# A nanobody against IspD, one side chain at a time

A phenylalanine sits on a helix of 2-C-methyl-D-erythritol 4-phosphate cytidylyltransferase (IspD), its greasy ring flanked by arginines and other polar groups. A 122-residue nanobody was modelled against this mixed surface. The structures and binding effects described here were all inferred by computation, and none was measured.

Target sequence: MDYQVVVLAAGQGRRMGAGENKVLLDLAGAPVIVHTLRVFETDPSCKGIVLVIRDDEKEQFRALVEDYRLKKVRTFAEGGKERQESVRSGLGVIKMDQKEIVLIHDGARPFITHREIARVTEAAAESGAALLAVPVKDTIKQVADFTVERTLERKSLWAAQTPQAFRLFLIRRAHQESLETHFMGTDDVSLVEQMGLPVKIVEGSYRNIKLTTPEDLVIAQTFLQRGEE

Starting nanobody: EVQLVESGGGLVQPGGSLTLSCAASGSISNVLMMAWYRQAPGKKRELVAGIQDTGYIAYMDSVKGRFTISRDNAKNSVYLQMNSLRAEDTAVYYCAAYGLGESTPGGLKTYWGQGTLVTVSS

In the starting model, the binder's L32, M33 and L108 gathered around that ring, target F169, while CDR2 made polar contacts with target E126, S127 and R167. Each candidate added one mutation to the template, meaning the best design up to that point.

## CDR2 and CDR1, from the target's backbone to its ring

The first candidate, T54N, changed a CDR2 threonine that hydrogen-bonded to the backbone of target E126. It was predicted to bind better and became the template. N54 bonded to the backbone of A125 as well as E126, probably because its amide reached farther than the hydroxyl had. Nearby, binder Y56 traded contact with target P198 for E126.

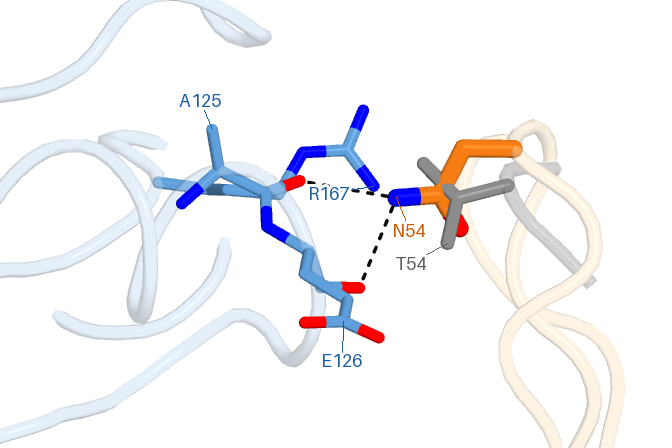
T54N beside target A125, E126 and R167, with the old side chain gray, the new one orange and the target's residues blue. Throughout, dashed lines are the polar contacts of just the one model drawn; some don't hold up in repeat predictions, and the text doesn't count them.

In CDR1, M33P replaced a methionine lying against target F169 and L197. Predicted binding was far worse, and the nanobody could not be placed reliably. Proline lacks methionine's reach and constrains the backbone, so it may have both emptied this spot and distorted the loop.

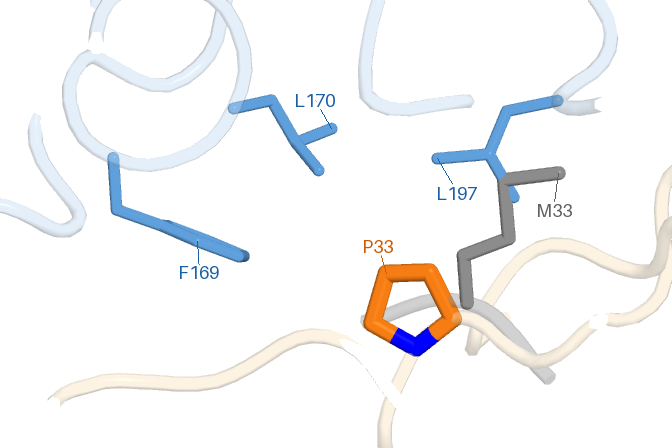
M33P near target F169, L170 and L197, with the old binder laid onto the new pose.

Y56I altered the CDR2 tyrosine resting on target E126, S127 and K200. This candidate was predicted to bind worse. I56 still met E126 and S127 but missed K200. Binder Q52 gained contact with target F169, yet both Q52 and N54 lost their hydrogen bonds to the target's backbone, suggesting that the broad ring had helped to seat the whole loop.

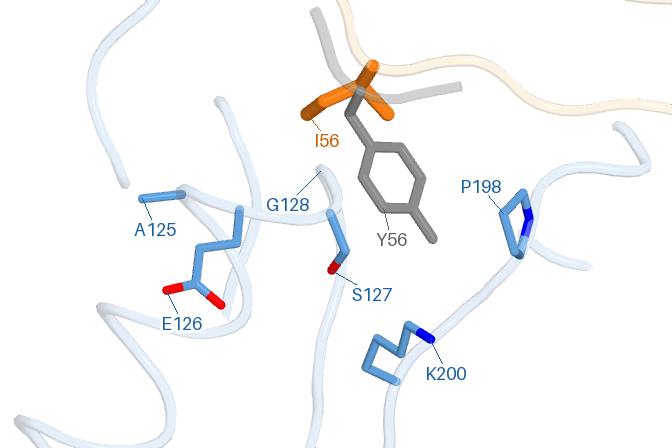
Y56I with target A125 through G128, P198 and K200.

## The arginines around F169

In CDR3, Y98F removed the hydroxyl from a tyrosine leaning on target R173. The mutant was predicted to bind about as well as the template, which kept Y98. F98 made the same contact, so the ring seemed to matter more than its hydroxyl.

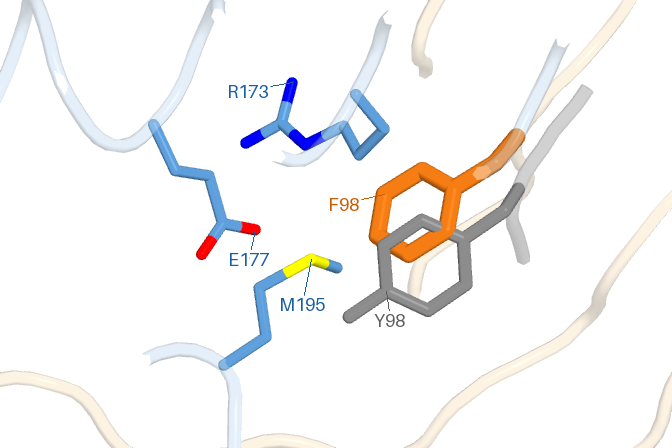
Y98F beside target R173, E177 and M195.

The CDR2 glutamine changed in Q52W had hydrogen-bonded to target R167 and the backbone of S127. With tryptophan there, the nanobody was predicted to bind far worse, and no dependable binding arrangement emerged. An indole was probably too bulky, and it has no oxygen to accept a bond from arginine.

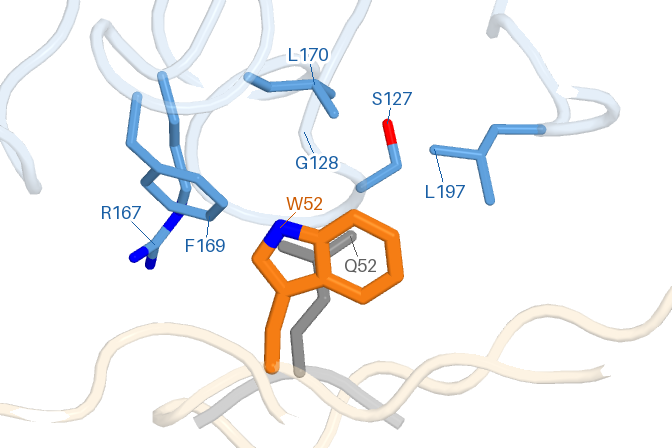
Q52W among target S127, G128, R167, F169, L170 and L197.

L32F enlarged a CDR1 leucine that touched target Q98 and F169. Predicted binding hardly moved, and leucine stayed. F32 kept those contacts and added target K99, while binder L108 reached target R172, but the extra contact brought no evident benefit.

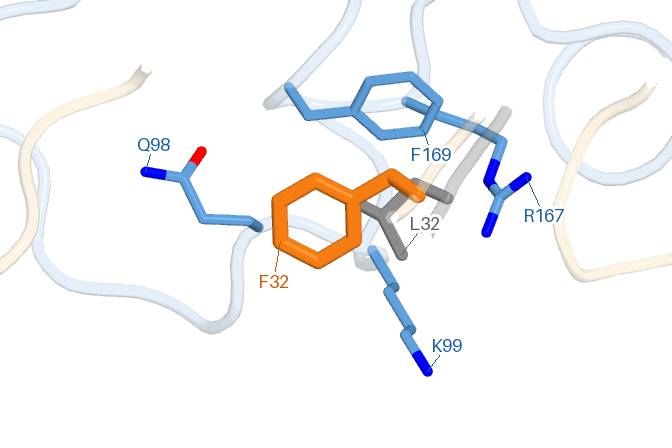
L32F with target Q98, K99, R167 and F169.

## The polar face of CDR2

N54D put a carboxylate in place of the amide bonded to the backbone of target A125 and E126. The candidate was predicted to bind far worse, with its position on the target left uncertain. Aspartate has nearly the same shape as asparagine, but its charged side chain cannot donate a hydrogen bond to a backbone carbonyl. That was a likely cause, perhaps along with repulsion from E126.

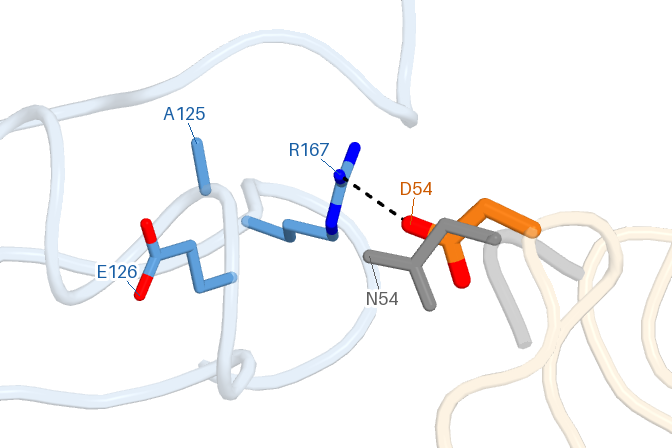
N54D next to target A125, E126 and R167.

N54S shortened the same backbone-binding asparagine to a serine. Binding was predicted to be far worse. S54 only grazed target E126 and R167, although binder Y56 regained target P198. Serine can donate a hydrogen bond, but was apparently too short to do so effectively here.

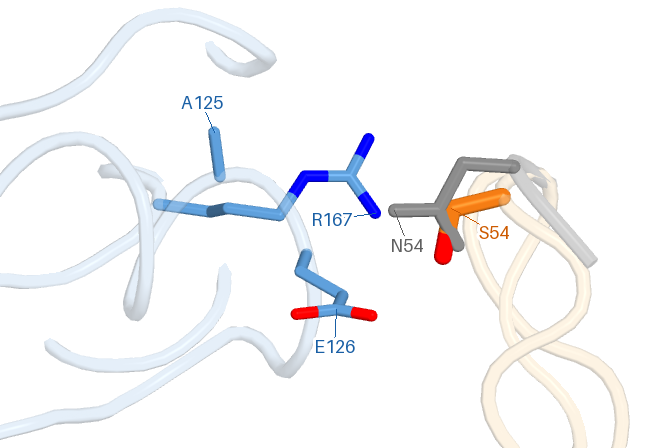
N54S alongside target A125, E126 and R167.

Q52E placed a negative charge on the binder residue linking target R167 to the S127 backbone. This version was predicted to bind far worse and yielded no trustworthy model of the complex. A salt bridge with R167 might have seemed likely, but binder D53 already supplied one. Glutamate may have crowded like charges together while removing the donor that suited S127.

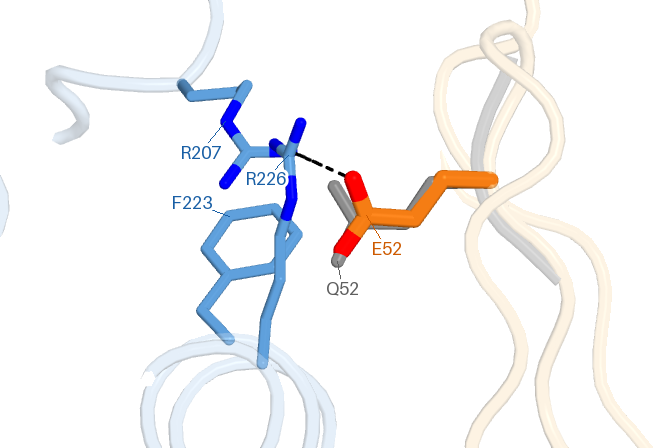
Q52E with target R207, F223 and R226, the old binder laid onto the new pose.

With Y56D, a small acid replaced the binder ring that covered target E126, S127 and K200. The prediction was for far worse binding, without a well-defined placement. Like isoleucine, aspartate gave up the flat aromatic surface, and its charge near E126 probably added to the cost.

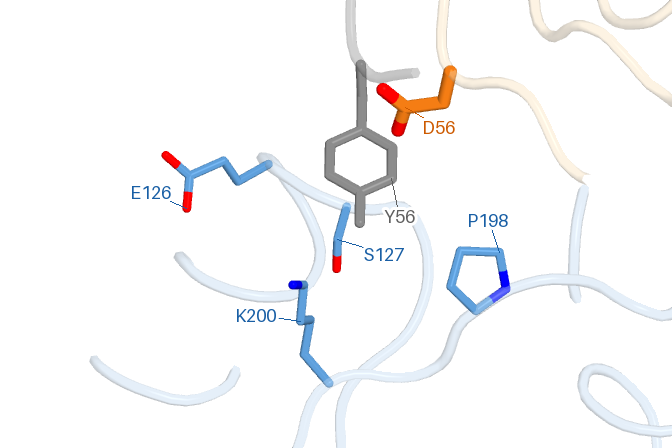
Y56D beside target E126, S127, P198 and K200.

## The helices bearing R173 and E126

Y98A trimmed the CDR3 tyrosine on target R173 down to a methyl group. It was predicted to bind worse. A98 made no consistent contact with the target, though binder Q52 picked up F169. Since phenylalanine had been tolerated, the likely loss was the ring, which can lie along an arginine side chain.

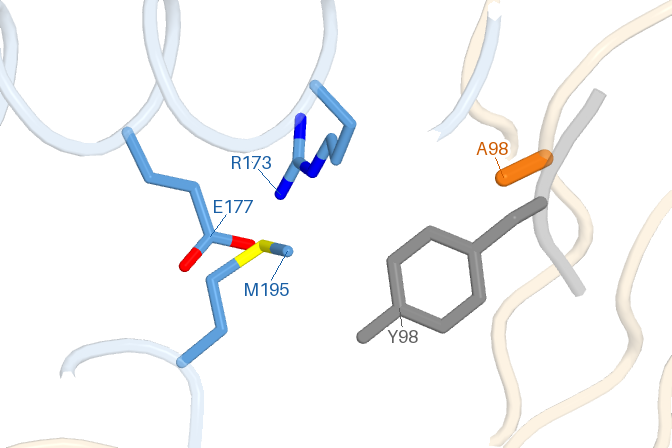
Y98A near target R173, E177 and M195.

N54W brought a large aromatic group to the CDR2 position that held the backbone of target A125 and E126. Far worse binding was predicted, and the model settled on no convincing complex. Taken with threonine, aspartate and serine, this suggested that the position suited a compact, neutral donor with asparagine's reach.

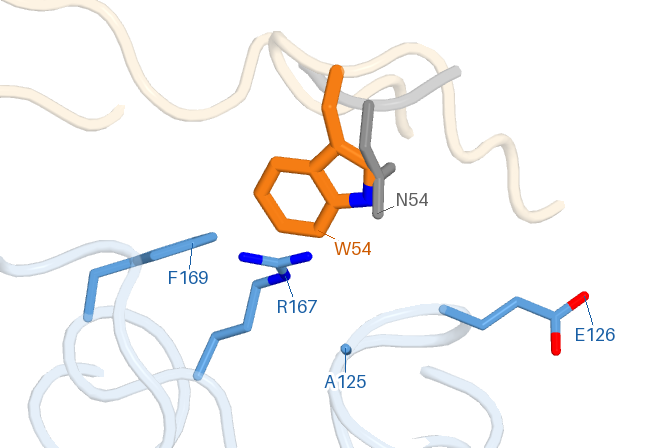
N54W with target A125, E126, R167 and F169.

## CDR3 and CDR1 around Q98 and F169

L108V shortened a CDR3 leucine that touched target Q98 and F169. The candidate was predicted to bind better, and V108 joined N54 in the template. Valine gave up Q98, stayed against F169 and met target R172 and R173, while its backbone hydrogen-bonded to target Q176. The smaller side chain plausibly let the loop settle closer to the helix.

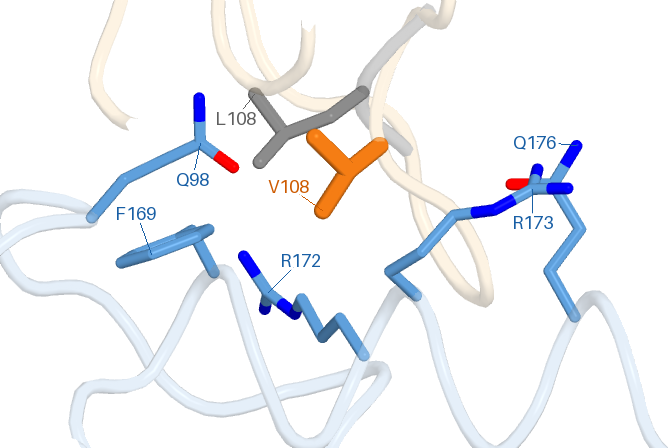
L108V among target Q98, F169, R172, R173 and Q176.

L32F was then tried on this new template, where the CDR1 leucine touched target Q98, K99 and F169. This time it was predicted to bind worse and was not kept. F32 had the same partners, binder D53 gained a salt bridge to target K99, and binder Y98 reached target M195, but V108 lost target R172. The contacts alone did not explain the decline, though a repositioned CDR3 may have left less room for the ring.

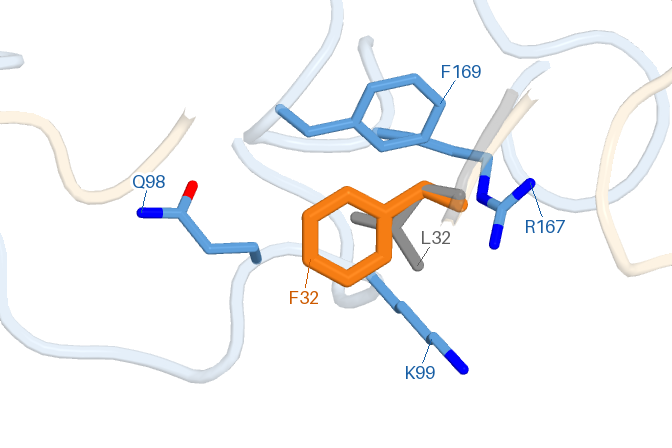
L32F on the V108 template, with target Q98, K99, R167 and F169.

## The whole interface

The best design carried T54N and L108V. It was predicted to bind far better than the starting nanobody, with moderate confidence in the modelled interface.

Final nanobody: EVQLVESGGGLVQPGGSLTLSCAASGSISNVLMMAWYRQAPGKKRELVAGIQDNGYIAYMDSVKGRFTISRDNAKNSVYLQMNSLRAEDTAVYYCAAYGLGESTPGGVKTYWGQGTLVTVSS

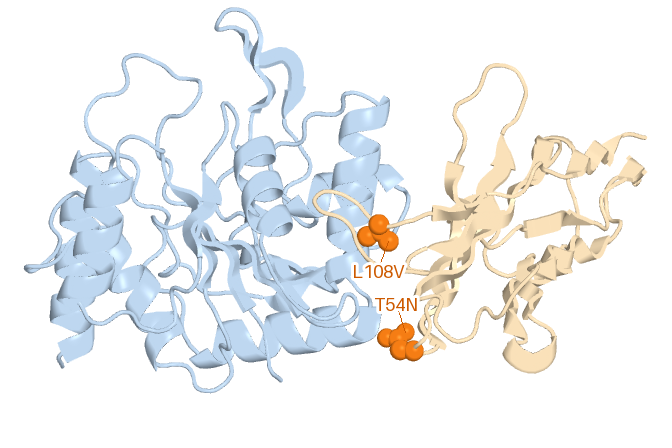
The final complex, with the target pale blue, the binder pale orange and the side chains changed by T54N and L108V as orange spheres.

The predictions favored a hydrophobic collar around target F169, made of binder L32, M33, Y98 and V108. Valine did better than leucine at 108, and with it in place leucine did better than phenylalanine at 32. Position 98 called for a ring against target R173, from either tyrosine or phenylalanine.

In CDR2, they favored neutral amides at 52 and 54 for the target's A125 to S127 backbone, with tyrosine at 56 alongside. Binder D53 paired with target R167, L47 and A58 rested on target L197 and P198, and S103 and T110 hydrogen-bonded to target Q98 and R173, respectively, although none of these binder positions was varied.

The computed results argued against proline at 33, acids at 52, 54 or 56, tryptophan at 52 or 54, serine at 54, and removing the ring at 56 or 98. Despite the site's many positive charges, the predictions rewarded well-placed hydrogen bonds and snug packing over added negative charge or bulk.